# Editing a nanobody against a YcgL domain protein

The surface this nanobody covers combines a hydrophobic patch, exposed arginines and a proline-rich loop. It belongs to the bacterial YcgL domain-containing protein IHBHHGIJ_01484.

Target sequence: MKRICAVYRSSRTEGMYLYVDHQEDLSRVPEDLLKRFGQPQRSMTLVLNAERKLARADVNKVMAEIAEKGFYLQLPPQPESLNPRVVPEADY

Starting nanobody: EVQLVESGGGLVQPGRSLTLSCAASGFPVSTWLVGWYRQAPGKQRELVAAILASVIQYDDSVKGRFTISRDNAKNSIYLQMNSLRPEDTALYYCAAVIPQEPEYYWGQGTQVTVSS

The two are predicted to dock like this:
Amino acid sequence: MKRICAVYRSSRTEGMYLYVDHQEDLSRVPEDLLKRFGQPQRSMTLVLNAERKLARADVNKVMAEIAEKGFYLQLPPQPESLNPRVVPEADY
Amino acid sequence: EVQLVESGGGLVQPGRSLTLSCAASGFPVSTWLVGWYRQAPGKQRELVAAILASVIQYDDSVKGRFTISRDNAKNSIYLQMNSLRPEDTALYYCAAVIPQEPEYYWGQGTQVTVSS
């Protein structure tokens, strides 16, 4: 029900993130994905549960993919005509 | 210059199949984030499927019915759409994201209409 998650930012593609189990870390991420992702930059640690709200993802999908595959890949935000979205890479 | 040209859209009955193609130029489809998005009337553009390296993502609504693939030799991306439903009706866009900028490059779109 509760999962401690490490979040990494892509060094090569702005706005792209990897969510992994804190304990397993990057061990279940495919090597070819890490090549494209670049050197992972640790961004934060999150505690995920069904009540956590993520700006750009369904937390239940994130937790399910981490459990099944060992990671969740968050794609860069697409432009929205009227609704800017909050992204975790904000400077301040 | 980055270009994406979609083709293969059309009018089909529910339960039928279509294959969309996207010819890409200006970048290799094997090294960038590429994918398909769609926009139905009155809705926001939404992800359908994307590829980066060996990782493929599908929107839950199309999982099991749609298959994204790429052909590195032809620098092209495909979307095989099976078991089409009226709610799949949309303008389908091929998209790419360049490294170091969260900016999407888009094609012109190809219309898919699923109707009795």

All structures and binding outcomes here come from computation, and none has been measured. Each mutant is compared with the baseline, the best design so far. Residues are numbered sequentially along each chain, with no antibody numbering scheme.

## p.Tyr104Met

The binder's Tyr104, in CDR3, lies along target residues Pro76 to Pro79 and hydrogen-bonds to the Pro76 backbone. Is weaker binding predicted with methionine?

Yes, weaker binding is predicted, so tyrosine stays. The mutant has no reliably modelled pose, so its contacts are unknown, but losing the ring and its hydroxyl is a plausible cause.

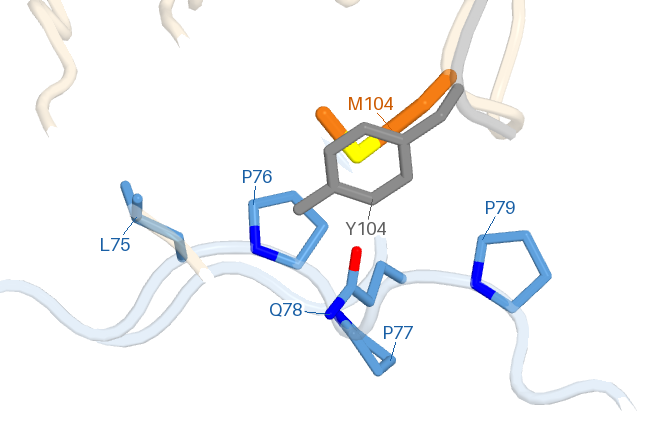
Here p.Tyr104Met is overlaid on the baseline pose, with the old side chain gray, the new one orange and target Leu75 to Pro79 blue. In every panel, a dashed line is a polar contact in that particular model; some don't hold up in repeat predictions, and the text doesn't count them.

## p.Thr31Glu

Thr31, in the binder's CDR1, only grazes the target's Arg36. Does glutamate compromise modelled recognition?

No, predicted recognition improves greatly, and this mutant becomes the baseline. Glu31 forms a salt bridge with Arg36. In this setting, its extra reach and negative charge probably secure an arginine that threonine hardly engages.

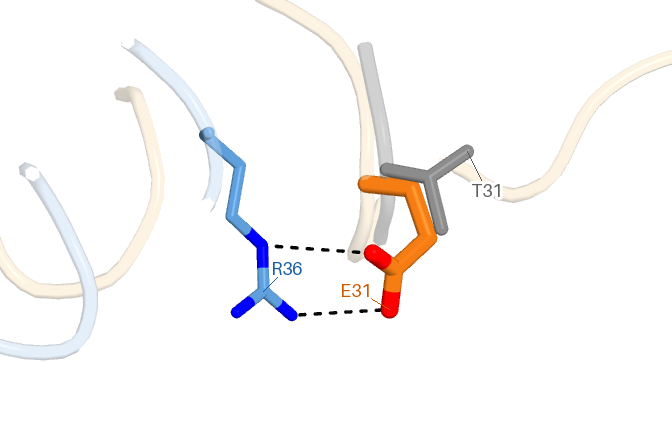
The edit p.Thr31Glu is shown beside target Arg36.

## p.Pro99Leu

The binder's Pro99, in CDR3, rests against target Arg12. Would you agree that leucine is expected to make a better binder?

The prediction disagrees: the two are about equal, and the baseline keeps proline. Leu99 only brushes target Arg12 and Thr13, while binder Glu31 and Trp32 gain contacts with Arg12, and binder Val97 with target Pro76. These shifts may offset one another.

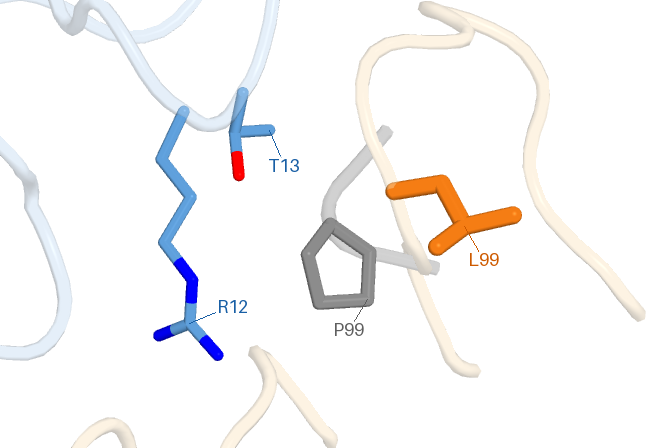
The edit p.Pro99Leu appears with target Arg12 and Thr13.

## p.Leu52Tyr

In CDR2, the binder's Leu52 nestles among target Met16, Leu33 and Arg36. Is tyrosine here computed to be affinity-enhancing, affinity-reducing or neutral?

It is predicted to be strongly affinity-reducing, so leucine stays. No trustworthy pose emerges, but a large ring with a polar tip may simply not fit this mostly hydrophobic site.

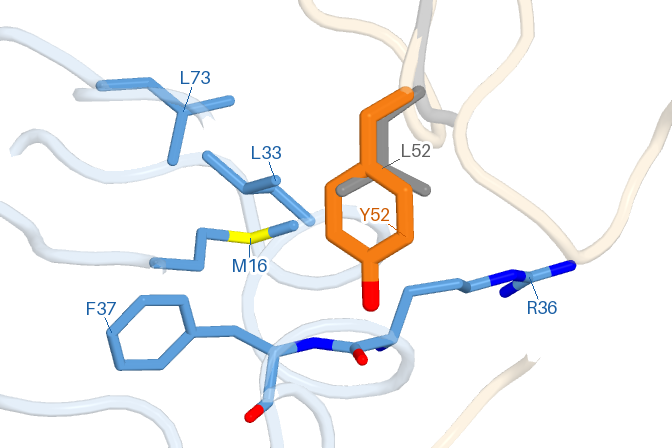
An overlay on the baseline pose shows p.Leu52Tyr among target Met16, Leu33, Arg36, Phe37 and Leu73.

## p.Tyr58Ile

Tyr58, in the binder's CDR2, makes only glancing contact with target Lys61. Is isoleucine predicted to strengthen or weaken binding?

Neither: predicted binding stays about the same, and the edit is set aside. Ile58 touches Lys61 just as lightly, suggesting that this side chain contributes little.

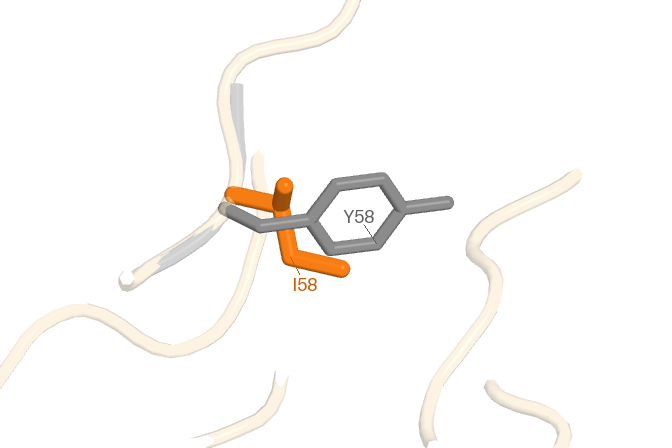
The edit p.Tyr58Ile has no target residue close enough to draw.

## p.Glu31Ala

Consider alanine in place of the binder's Glu31, which pairs with target Arg36. Does it raise, lower or preserve computed binding?

It lowers predicted binding sharply, so glutamate stays. Ala31 and its neighbour Ser30 make backbone hydrogen bonds to Arg36, but on this baseline they apparently cannot replace the salt bridge.

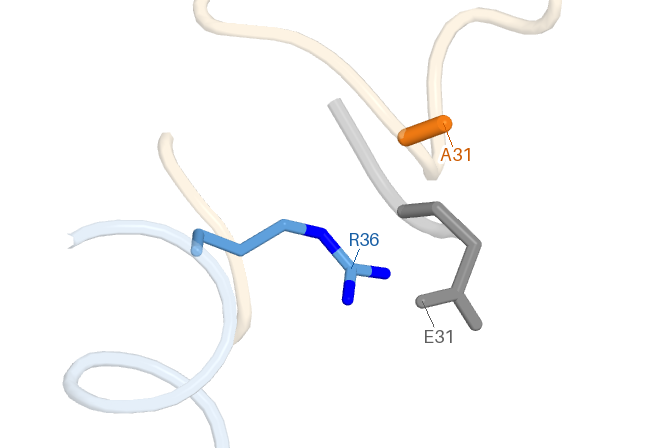
The edit p.Glu31Ala is drawn next to target Arg36.

## p.Leu33Ile and p.Val55Thr

The binder's Leu33, in CDR1, sits against target Leu75 and Pro76, while its Val55, in CDR2, meets the target's Leu33 and Phe71. Are isoleucine and threonine, respectively, expected to weaken binding?

Yes, weaker binding is predicted, and neither edit is kept. Both new residues retain the same partners, so the contacts do not explain the loss. Altered shape at 33 or added polarity at 55 could be responsible.

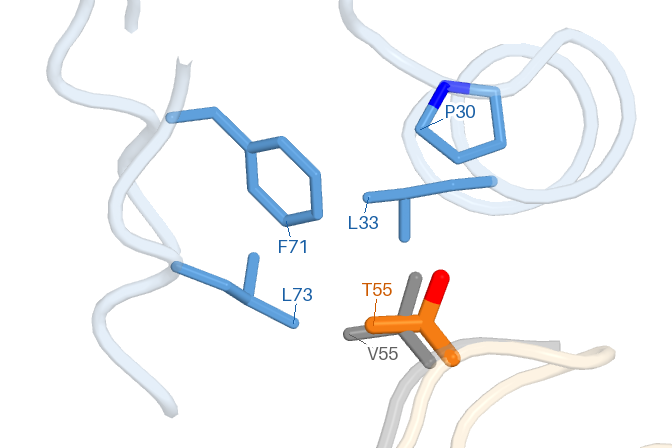
The edit p.Val55Thr is shown with target Pro30, Leu33, Phe71 and Leu73.

## p.Tyr104Ser

Serine keeps a hydroxyl but removes the ring that binder Tyr104 lays along target Pro76 to Pro79. Does this compromise predicted recognition?

Yes, modelled recognition is severely compromised, and the baseline stands. Ser104 contacts only Pro79, and binder Pro102 loses touch with target Glu14. Serine seems too short to cover the loop or reach the Pro76 backbone.

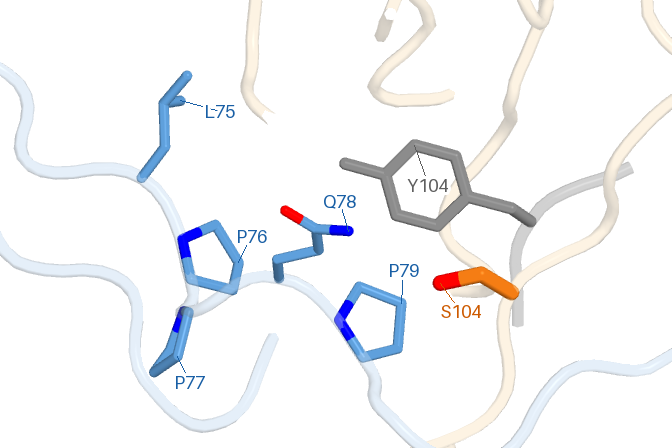
The edit p.Tyr104Ser appears alongside target Leu75 to Pro79.

## p.Leu33Ile

This time the binder's Leu33, which contacts target Leu75 and Pro76, changes alone. Is it fair to claim that isoleucine is expected to bind better?

No, it is predicted to bind worse, and leucine remains. Ile33 keeps both partners and adds target Met16, but binder Leu47 loses contact with Leu75. Branching nearer the backbone may disturb the surrounding packing, which could also account for the earlier double mutant's decline.

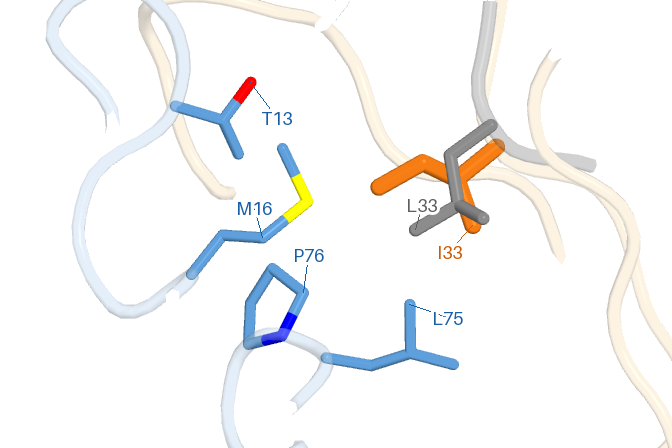
The edit p.Leu33Ile is drawn with target Thr13, Met16, Leu75 and Pro76.

## p.Val55Ile

The binder's Val55 leans on target Leu33 and Phe71. Would you class the predicted effect of the slightly larger isoleucine as affinity-enhancing, affinity-reducing or neutral?

The edit is computed to be affinity-reducing and is dropped. Ile55 additionally reaches target Pro30, and binder Ala53 picks up target Arg36, so the contacts offer no clear explanation. The site may fit valine too closely to welcome another carbon.

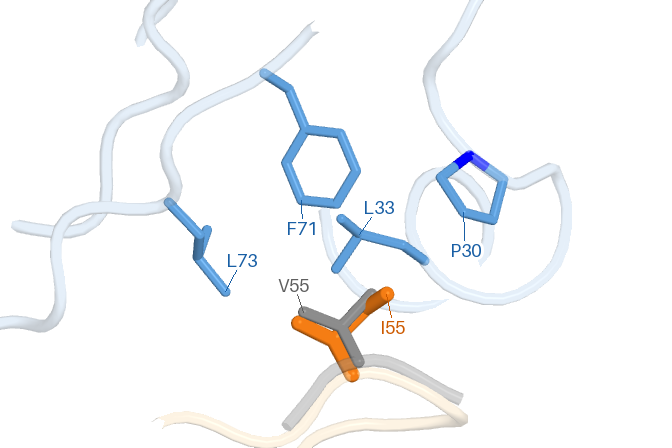
The edit p.Val55Ile sits among target Pro30, Leu33, Phe71 and Leu73.

## p.Tyr58Glu and p.Tyr104Asn

Two binder tyrosines change together: Tyr58, which skims target Lys61, and Tyr104, which covers target Pro76 to Pro79. Is the pair of edits predicted to strengthen or weaken binding?

It is predicted to weaken binding greatly, and neither edit is retained. Glu58 still skims Lys61, Asn104 scarcely reaches Gln78 and Pro79, and binder Pro102 parts from target Glu14. Earlier mutants make position 104 the likelier cause, though this one cannot separate the edits.

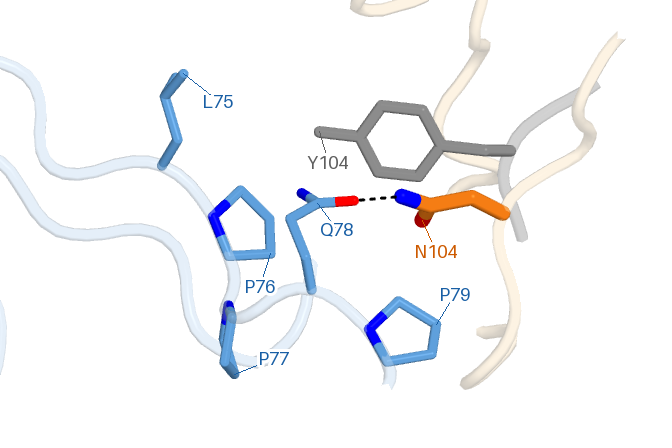
The edit p.Tyr104Asn is shown against target Leu75 to Pro79.

## p.Pro99Leu and p.Gln100Asp

In the baseline's CDR3, Pro99 rests on target Arg12 and Gln100 touches it lightly. Do leucine and aspartate together raise, lower or preserve modelled binding?

They raise predicted binding, and both enter the baseline. Asp100 lies against Arg12 and forms a salt bridge with it. Leu99 contacts target Arg12 and Arg36, and its backbone hydrogen-bonds to target Thr13. Since leucine alone is neutral, the gain probably comes from the new charge pair or from cooperation between the edits.

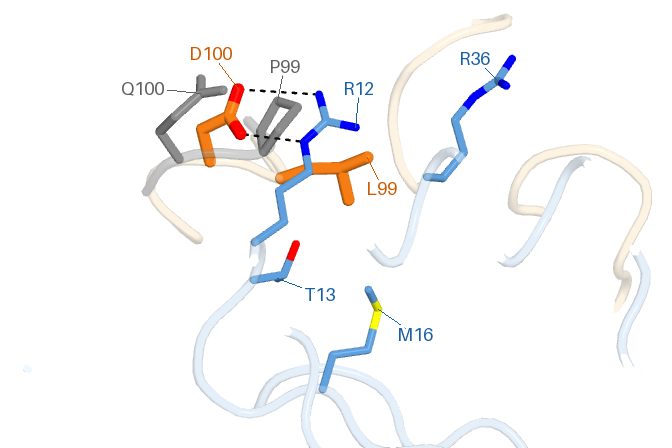
The edits p.Pro99Leu and p.Gln100Asp appear with target Arg12, Thr13, Met16 and Arg36.

## p.Tyr104Gly

Glycine removes the whole side chain with which binder Tyr104 spans target Pro76 to Pro79. Is this mutant expected to bind less well than the baseline?

Yes, far weaker binding is predicted, so tyrosine stays. Gly104 merely grazes Pro79, and among other shifts, binder Arg45 loses its contacts with target Gln78 and Leu82. The ring may help hold this loop against the nanobody framework.

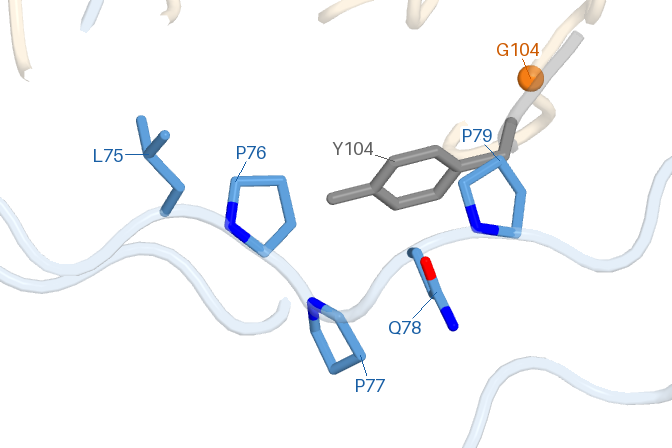
The edit p.Tyr104Gly is drawn beside target Leu75 to Pro79.

## p.Ile56Glu

Ile56, in the binder's CDR2, has only marginal contact with target Lys69. Is glutamate expected to compromise recognition?

No, predicted recognition is essentially unaffected, and the baseline is unchanged. Glu56 makes a backbone hydrogen bond to Lys69 but no salt bridge, which may be why the charge brings no benefit.

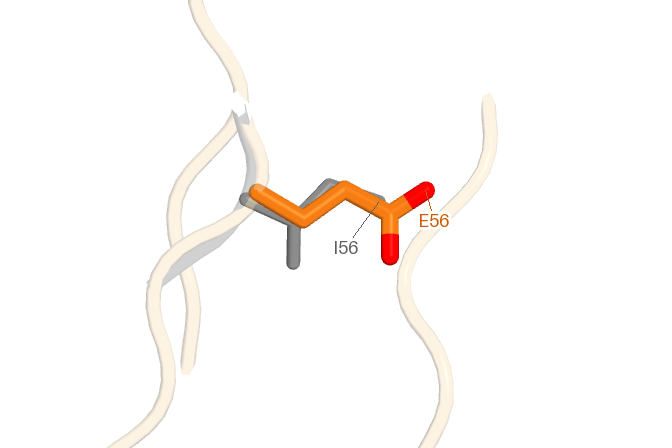
The edit p.Ile56Glu is shown with no target residue in drawing range.

## p.Glu31Thr and p.Gln57Thr

Binder Glu31 forms a salt bridge with target Arg36, and binder Gln57, in CDR2, hydrogen-bonds to the backbone of target Leu73. Would you agree that threonine at both positions improves computed binding?

The prediction puts it about equal, so neither edit is adopted. Thr31 rests against Arg36, while Thr57 has no lasting target contact. The contacts do not fully explain this tolerance. Binder Leu99 now also touches Arg36 and may make the salt bridge less important, or the two edits may offset each other.

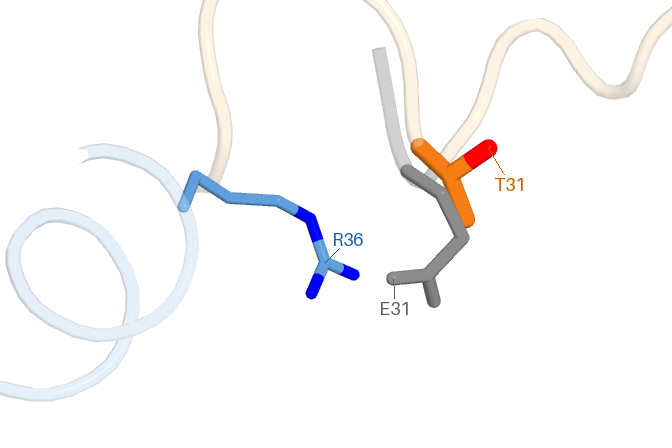
The edit p.Glu31Thr appears next to target Arg36.

## p.Ile98Pro

Ile98, in the binder's CDR3, has no persistent contact with the target. Is proline predicted to enhance affinity, reduce it or leave it alone?

It is predicted to enhance affinity and joins the baseline. Pro98 does not engage the target either, and binder Arg45 loses contact with target Leu82, so contacts cannot explain the gain. Proline restricts the backbone and may steady CDR3 in a useful shape.

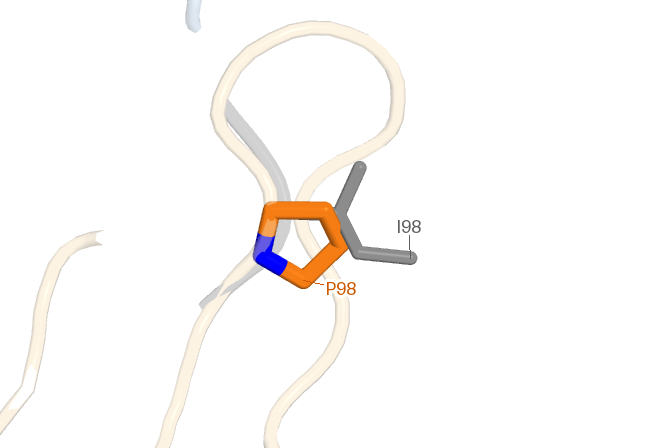
The edit p.Ile98Pro is pictured without target residues, as none lies close enough.

## p.Tyr104Leu

Leucine offers hydrophobic bulk where binder Tyr104 meets target Pro76 to Pro79. Is it predicted to strengthen or weaken binding?

It is predicted to weaken binding greatly, and the baseline holds. There is no dependable pose to inspect, but hydrophobicity alone seems a poor substitute for a flat ring that can also hydrogen-bond.

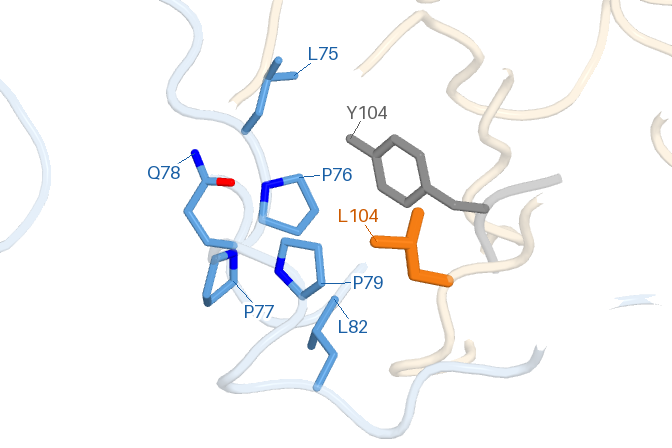
An overlay on the baseline pose shows p.Tyr104Leu with target Leu75 to Pro79 and Leu82.

## p.Ser30Arg

Consider arginine for the binder's Ser30, in CDR1, whose backbone hydrogen-bonds to target Arg36. Does it raise, lower or preserve computed binding?

It preserves predicted binding and is not carried forward. Arg30 brings a like charge near Arg36 but keeps the hydrogen bond, and binder Arg45 regains target Leu82. A contact made through the backbone probably leaves some freedom in the side chain.

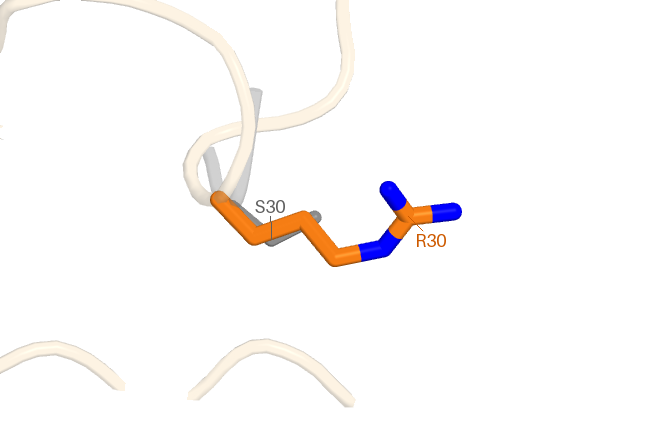
The edit p.Ser30Arg is shown with no target residue near enough to include.

## What this target wants from a binder

The best design overall carries p.Thr31Glu, p.Ile98Pro, p.Pro99Leu and p.Gln100Asp. It is predicted to bind far better than the start, with a confidently modelled interface.

Final sequence: EVQLVESGGGLVQPGRSLTLSCAASGFPVSEWLVGWYRQAPGKQRELVAAILASVIQYDDSVKGRFTISRDNAKNSIYLQMNSLRPEDTALYYCAAVPLDEPEYYWGQGTQVTVSS

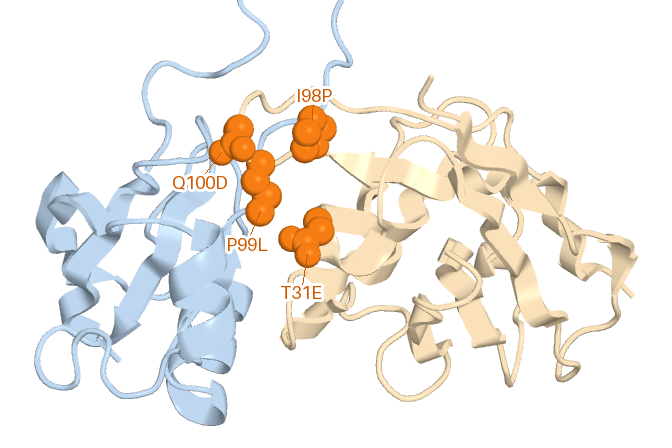
The final complex shows the target in pale blue and the binder in pale orange, with side chains that differ from the start as orange spheres.

The predictions favor acidic partners for the target's arginines: binder Glu31 for Arg36 and binder Asp100 for Arg12, with the binder's Leu99 touching both. Glu31 matters greatly before the CDR3 edits, although afterwards threonine is tolerated there alongside p.Gln57Thr. Proline is favored at binder position 98, perhaps for loop shape.

Along the target's Pro76 to Pro79 loop, the predictions favor binder Tyr104 over methionine, serine, glycine and leucine, and the double mutant containing asparagine also fares poorly. Other aromatic residues remain untested. Framework residues Tyr37, Arg45 and Trp106 meet target Gln78 in the same loop, though no edit probes them.

On the hydrophobic patch, the predictions favor closely fitting aliphatic side chains: binder Leu33, Leu52 and Val55. They argue against added bulk at 52 or 55 and altered branching at 33, even where contacts are gained. Binder positions 30, 56 and 58 tolerate the single edits tried, with no predicted benefit.